Mutations in a minibinder against a Stenotrophomonas antitoxin domain protein

Our target was the antitoxin Xre/MbcA/ParS toxin-binding domain-containing protein from Stenotrophomonas.

Target sequence: MTNLEELRGPAFRAFVGLARAWKLTDSEQLLLLGCPSGADFSHWKEGDLATLGVDAITRISLLLGIYSALHAIFTDPDQADTWLRRTHANGELAGGRALDLMVCNGLPGVRQVHGQLRCLVI

Starting binder, 65 residues: MNKYYKEFKAYFALIKLNGGMSPSLVVELSKDLPPKDKEEFFALVKELFDKFDAEKFEKEWEKLQ

The predicted pose of the binder on its target:
Amino acid sequence: MTNLEELRGPAFRAFVGLARAWKLTDSEQLLLLGCPSGADFSHWKEGDLATLGVDAITRISLLLGIYSALHAIFTDPDQADTWLRRTHANGELAGGRALDLMVCNGLPGVRQVHGQLRCLVI
Amino acid sequence: MNKYYKEFKAYFALIKLNGGMSPSLVVELSKDLPPKDKEEFFALVKELFDKFDAEKFEKEWEKLQ
């Protein structure tokens, strides 16, 4: 169960579900996962997950937590699913989008958004 | 059954690692499953909540980073 090999497939399939819900572009998906190249990402989409490692799985797990937190905060699924793309006047996201933090700042950006949203649901 | 069990257990582990369980997440992760398999996923999540040692999994996962 805790075997890395057993987690790669399920993790990527879970991420595909998130990407669908959030309407992520291929570029956004590649960057969120820390995927090294478009070629590697094409292999992942074809089921060849050999280079999908601990870093990508960690990002996916954090993204699942973000999804869960958003849907706990917002009863309207459209509000939850569009939140990452909204610009915010208040808080640490002021003037920017949470998605931009995650796409541009790698794992630290994902952890920051995760931490902020988890604080709201406790 | 064994194939679905491992898949669902992996989802549960990943959810517990960095997030709380939510109905919306379970629905999204099971979206493409036949209705019976979705019911099995919900039942399995409930069972695993009682039996899965999330703290042990989290500690082992931390060692890989």

Every structure and outcome I describe was computed, and none has been confirmed by experiment.

Mutant 1. We began with L25M, in the binder's second helix, where the leucine lay against the target's L64 and Y67. If I had to sum up the prediction for L25M in a word, it would be worse. The mutant could not be placed reliably on the target, so I can't describe its contacts. Perhaps a branched leucine filled this hydrophobic patch better than a flexible methionine could. We kept the starting design.

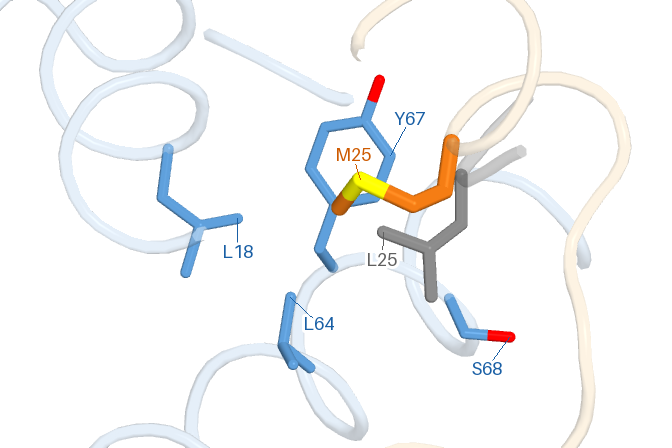
L25M near the target's L18, L64, Y67 and S68, with the old side chain in gray, the new one in orange and target residues in blue. Only one of the repeated predictions is pictured each time, with dashes for its possible hydrogen bonds; a bond that most other predictions lack is treated as absent in the text.

Mutant 2. Next came A10L and G20D together. The alanine, in helix 1, rested on the target's P10, and the glycine, in the following loop, made a backbone hydrogen bond to the target's S68. With both mutations present, the binder's hold was predicted to loosen greatly. Again no trustworthy bound arrangement emerged. Leucine may have crowded the proline, or aspartate may have strained the loop, but I can't separate the two.

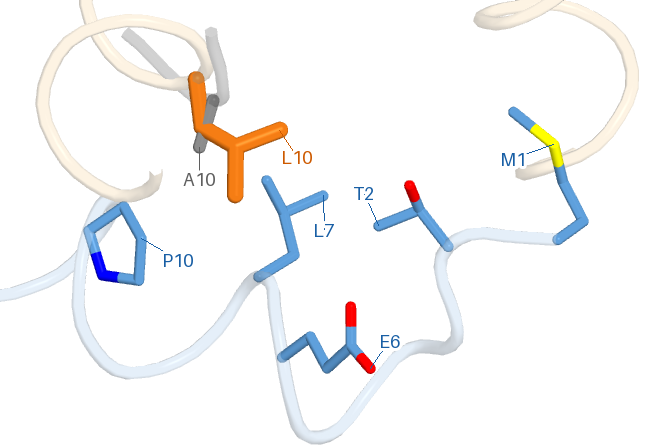
A10L beside the target's E6, L7 and P10.

Mutant 3. I15A shortened a helix 1 side chain that only grazed the target's L64. The computed result: binding improved greatly over the starting design. The alanine also just grazed that leucine, but the binder's L14 gained packing with the target's I57, and its N18 with the target's H114, while its S22 lost packing with the target's S68. I suspect that removing bulk let helix 1 settle more snugly. This became the best design so far.

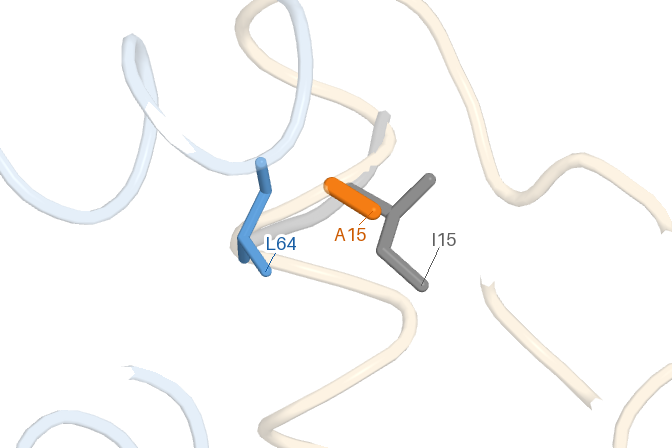
I15A next to the target's L64.

Mutant 4. Here Y11M was paired with E60F. The tyrosine, in helix 1, sat on the target's P10 and A14, and the glutamate, in helix 4, touched the target's T2. Incorporating the pair was predicted to boost affinity. Methionine kept the tyrosine's contacts and added the target's R13, while phenylalanine covered the target's T2 and N3. The binder's A15, S22 and E28 also gained packing, with the target's L64, S68 and A21 respectively. Broader surface contact probably helped, though neither mutation can take the credit alone. Both were carried forward.

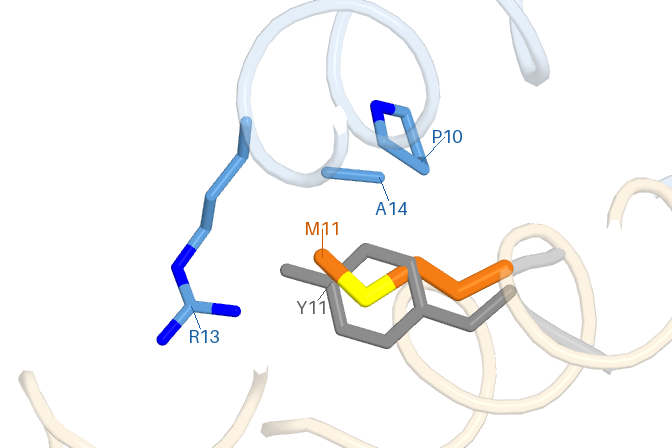
Y11M with the target's P10, R13 and A14.

Mutant 5. L17A and N18H changed neighbors at the end of helix 1. The leucine scarcely reached the target's S61. The asparagine hydrogen-bonded to that serine and, through a backbone bond, to the target's H114, and packed against both and the target's L62. For this variant, predicted affinity declined sharply. Both new residues kept the old contacts, yet the binder's L14 lost packing with the target's I57 and S61, and its F57 with the target's L7. That suggested a shift in how the binder sat, and we set the pair aside.

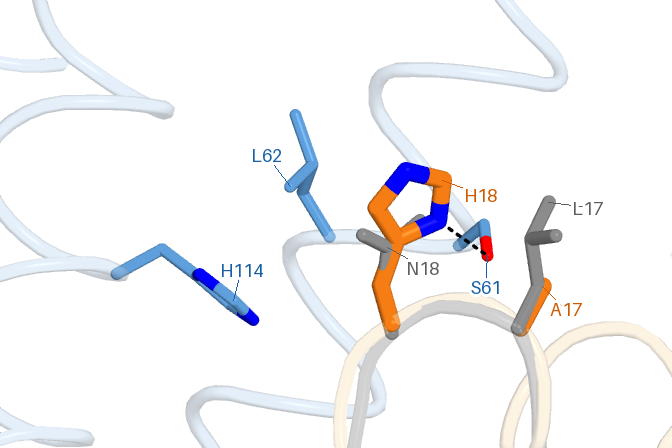
N18H and L17A near the target's S61, L62 and H114.

Mutant 6. We then had N18H alone, replacing the asparagine that bridged the target's S61, L62 and H114. This binder was expected to bind less avidly than the best design so far. Histidine, which can also donate and accept hydrogen bonds, preserved all those contacts, but the binder's L14 lost its packing against the target's S61. The ring may have nudged the helix in this sequence context, though the contacts offered little to go on.

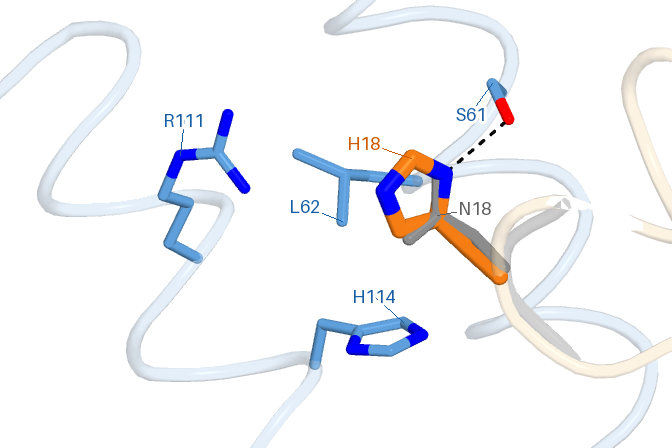
N18H among the target's S61, L62, R111 and H114.

Mutant 7. D37L took us to helix 3, to an aspartate with no lasting contact with the target. In a couple of words, the prediction was much worse. The complex could not be modelled with confidence, and no lost target contact explains that. My guess is that the aspartate supported the binder's own fold, since a negative charge often stabilizes the start of a helix.

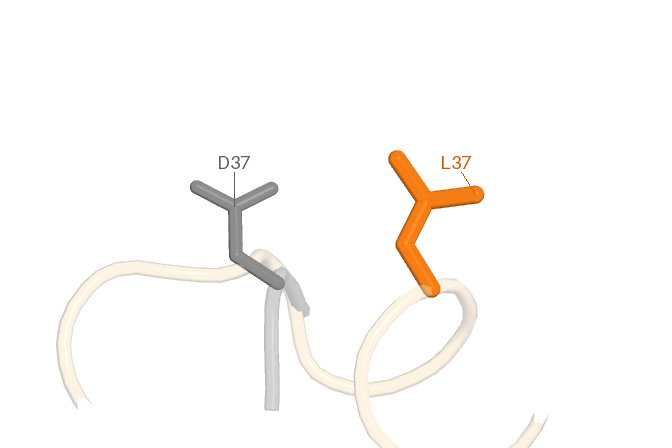
D37L laid onto the earlier design's pose, with no target residue close enough to be drawn.

Mutant 8. Now L17A came by itself, trimming the leucine that brushed the target's S61. With alanine there, the modelled hold on the target loosened greatly. The faint serine contact remained, and the binder's E28 picked up the target's G17. However, the binder's L14, F57 and F60 lost packing with the target's I57, L7 and T2 respectively. With losses in both helices 1 and 4, I infer that the leucine helped brace the bundle. This mutation could account for much of the drop in mutant 5.

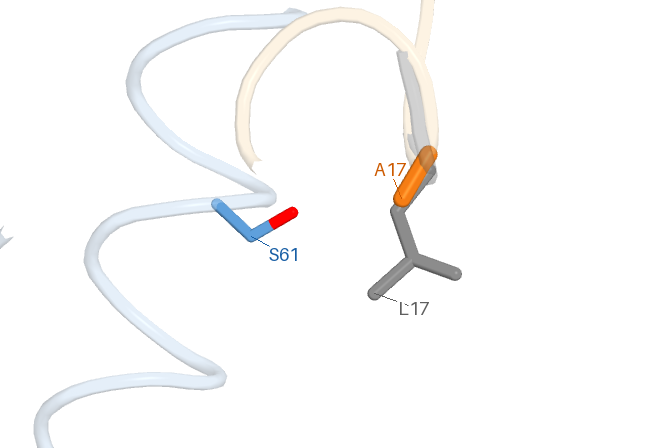
L17A beside the target's S61.

Mutant 9. This one combined A10G with L17A. The alanine was then touching the target's M1 and P10, and the leucine skimmed the target's S61. The prediction: binding deteriorated severely versus the best design so far. Glycine made only glancing contact with the target's L7 and P10. The binder's L14 reached the target's L7, and its G19 formed a backbone hydrogen bond to the target's R118, but its S22, F57 and F60 each lost packing. Since L17A alone had cost a great deal, I couldn't pin this on the glycine.

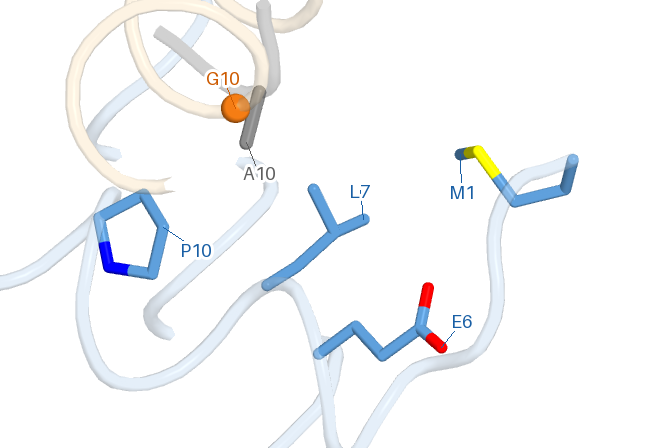
A10G near the target's M1, E6, L7 and P10.

Mutant 10. L29M altered a helix 2 leucine that pressed against the target's A14. Incorporating it was predicted to reduce affinity. Methionine only brushed the target's A14 and L64, and the binder's E28 lost its packing with the target's A21. As at position 25, the shape of leucine seemed to matter, beyond simply being hydrophobic. The leucine stayed.

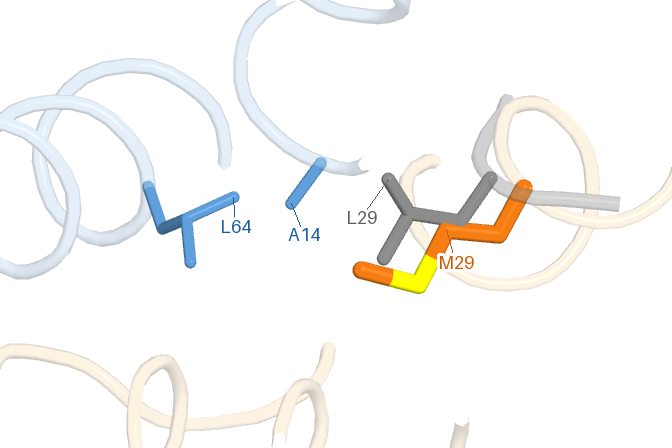
L29M with the target's A14 and L64.

Mutant 11. N18H returned, this time with L33I. The asparagine engaged the target's S61, L62 and H114, while the leucine, in the loop after helix 2, had no regular partner on the target. For this variant, predicted affinity improved. Histidine made the same contacts as asparagine, and isoleucine stayed off the target, so the contacts did not explain the gain. Comparison with mutant 6 pointed to L33I, perhaps acting through the binder's internal packing, but it was never tried without the histidine. Both mutations joined the best design so far.

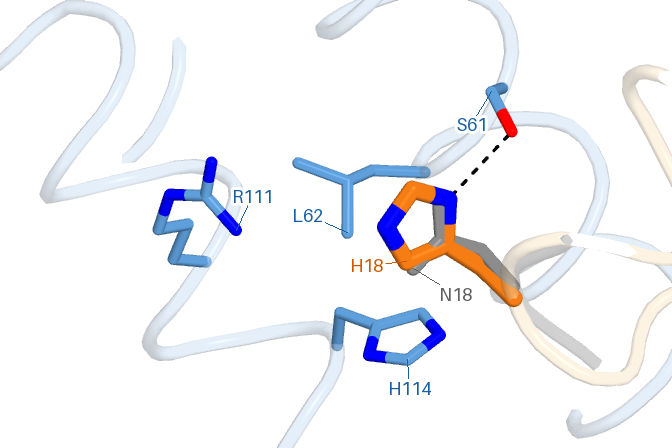
N18H surrounded by the target's S61, L62, R111 and H114.

Mutant 12. A10G was paired here with M21L. The alanine leaned on the target's P10, and the methionine, in the loop after helix 1, was at the fringe of the target's S68. This binder was expected to bind far less avidly than the best design so far. Both new residues touched the target only lightly. The binder's L14 gained the target's L7, but its E7, F60 and W61 lost packing with the target's P10, T2 and L7 respectively. The binder seemed to have shifted, and either mutation could have been responsible.

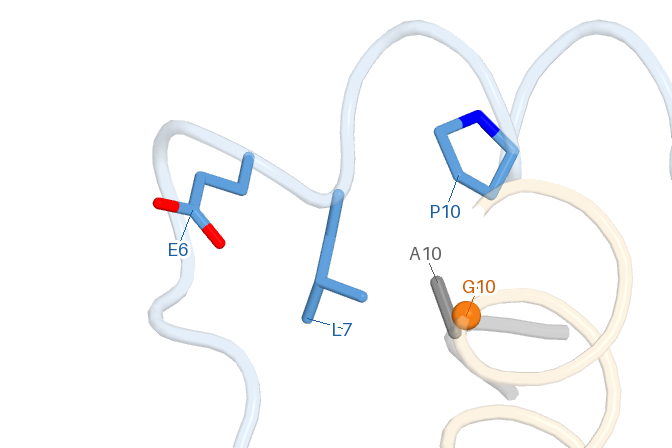
A10G alongside the target's E6, L7 and P10.

Mutant 13. Then came A10G with S24A, changing the alanine on the target's P10 and a serine, early in helix 2, that lay against the target's H71. My one-word summary of this prediction would be worse. The new alanine kept the histidine contact, the glycine skimmed the target's M1, L7 and P10, and the binder's W61 lost the target's V54. Losing either a methyl or a hydroxyl might have mattered, and this pair couldn't tell us which.

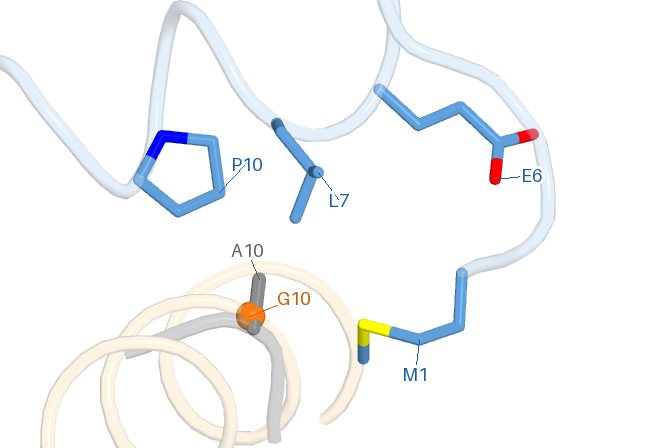
A10G facing the target's M1, E6, L7 and P10.

Mutant 14. E28I and F57L changed helices 2 and 4. The glutamate formed a salt bridge and a backbone hydrogen bond with the target's R20 and packed against its A21 and Y67, while the phenylalanine sat on the target's L7. With both mutations in place, the predicted hold loosened drastically. Isoleucine touched the target's L18 and Y67 but gave up the arginine, and the smaller leucine made no consistent contact. The binder's L14 and F60 lost packing too. Either the missing charge pair or the missing ring could have been costly, so we kept neither mutation.

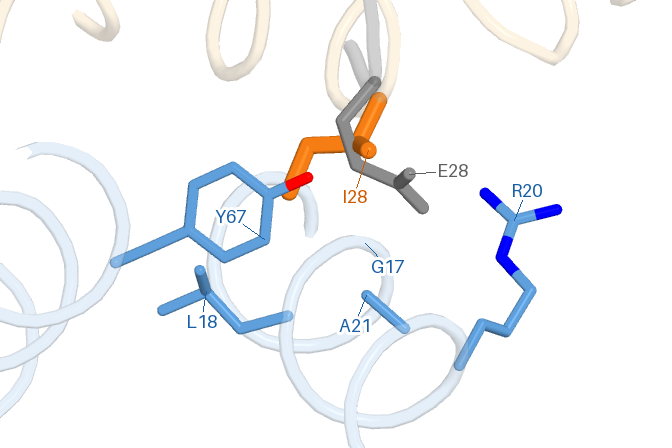
E28I among the target's G17, L18, R20, A21 and Y67.

Mutant 15. S24A on its own removed the hydroxyl from the serine beside the target's H71. The computed result: binding deteriorated versus the best design so far. Alanine still packed against the histidine, so the contacts gave no clear reason. A small polar group may suit this spot, or may help stabilize the start of helix 2. We retained the serine.

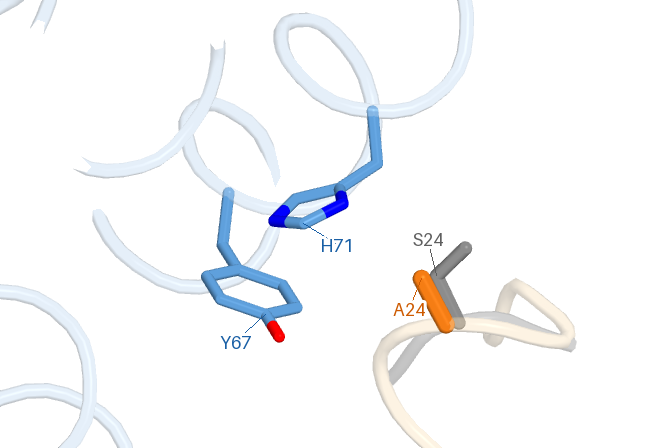
S24A near the target's Y67 and H71.

Mutant 16. A10G alone took away the methyl group resting on the target's P10. Incorporating it was predicted to leave affinity about the same. Glycine only grazed the target's M1, L7 and P10, so the methyl apparently contributed little. Looking back, that made M21L the likelier cause of the drop in mutant 12, and S24A in mutant 13. The alanine stayed.

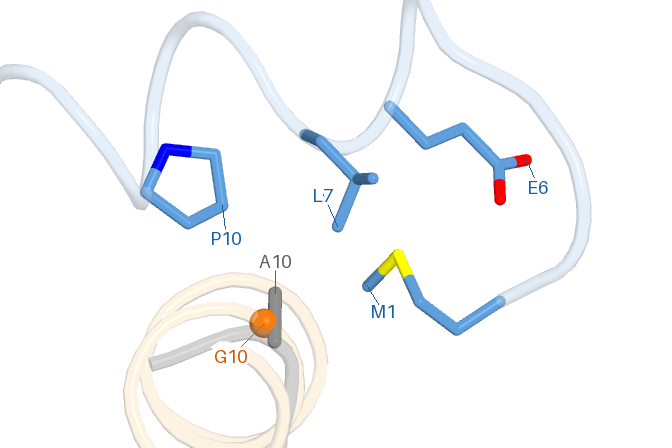
A10G with the target's M1, E6, L7 and P10.

The best design overall was mutant 11, carrying Y11M, I15A, N18H, L33I and E60F. It was predicted to bind far better than the start, and its interface was modelled with confidence.

Final sequence: MNKYYKEFKAMFALAKLHGGMSPSLVVELSKDIPPKDKEEFFALVKELFDKFDAEKFEKFWEKLQ

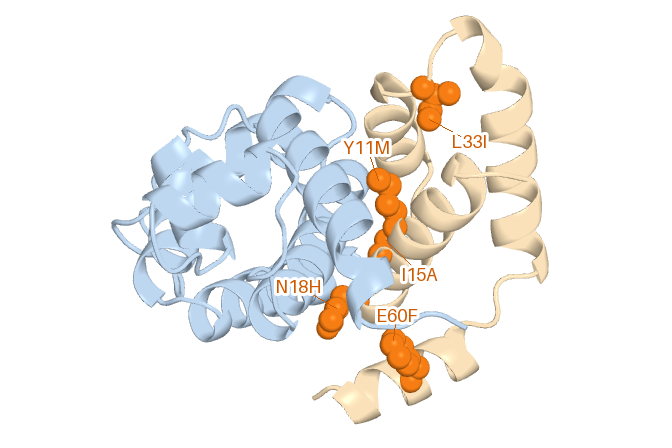
The whole final complex, with the target in pale blue, the binder in pale orange and side chains that differ from the start as orange spheres.

So what did this target want? The predictions favored a hydrophobic center, with binder leucines at 25 and 29 against the target's L64, Y67 and A14, a small alanine at 15, and L14 on the target's A11 and I57. Alanine or glycine served at binder position 10. The binder's M11 and F60 were favored as a pair, and its aromatic F57 and W61 covered the target's L7.

Around that center, the favored design offered polar partners. The binder's E28 and D32 paired with the target's R20, its E7 with R13, and its K6 with E6. Binder position 18 hydrogen-bonded to the target's S61 and H114, with histidine favored only alongside I33. The binder's G19, G20 and S22 hydrogen-bonded to the target's R118 or S68, and its S24 met the target's H71. Several of these positions were never varied alone, so their roles rested on the modelled structure.

The predictions argued against methionine at binder positions 25 and 29, alanine at 24, and the pairs A10L with G20D and E28I with F57L. They also disfavored L17A, D37L and probably M21L, a reminder that residues with little or no target contact may still hold a binder in shape.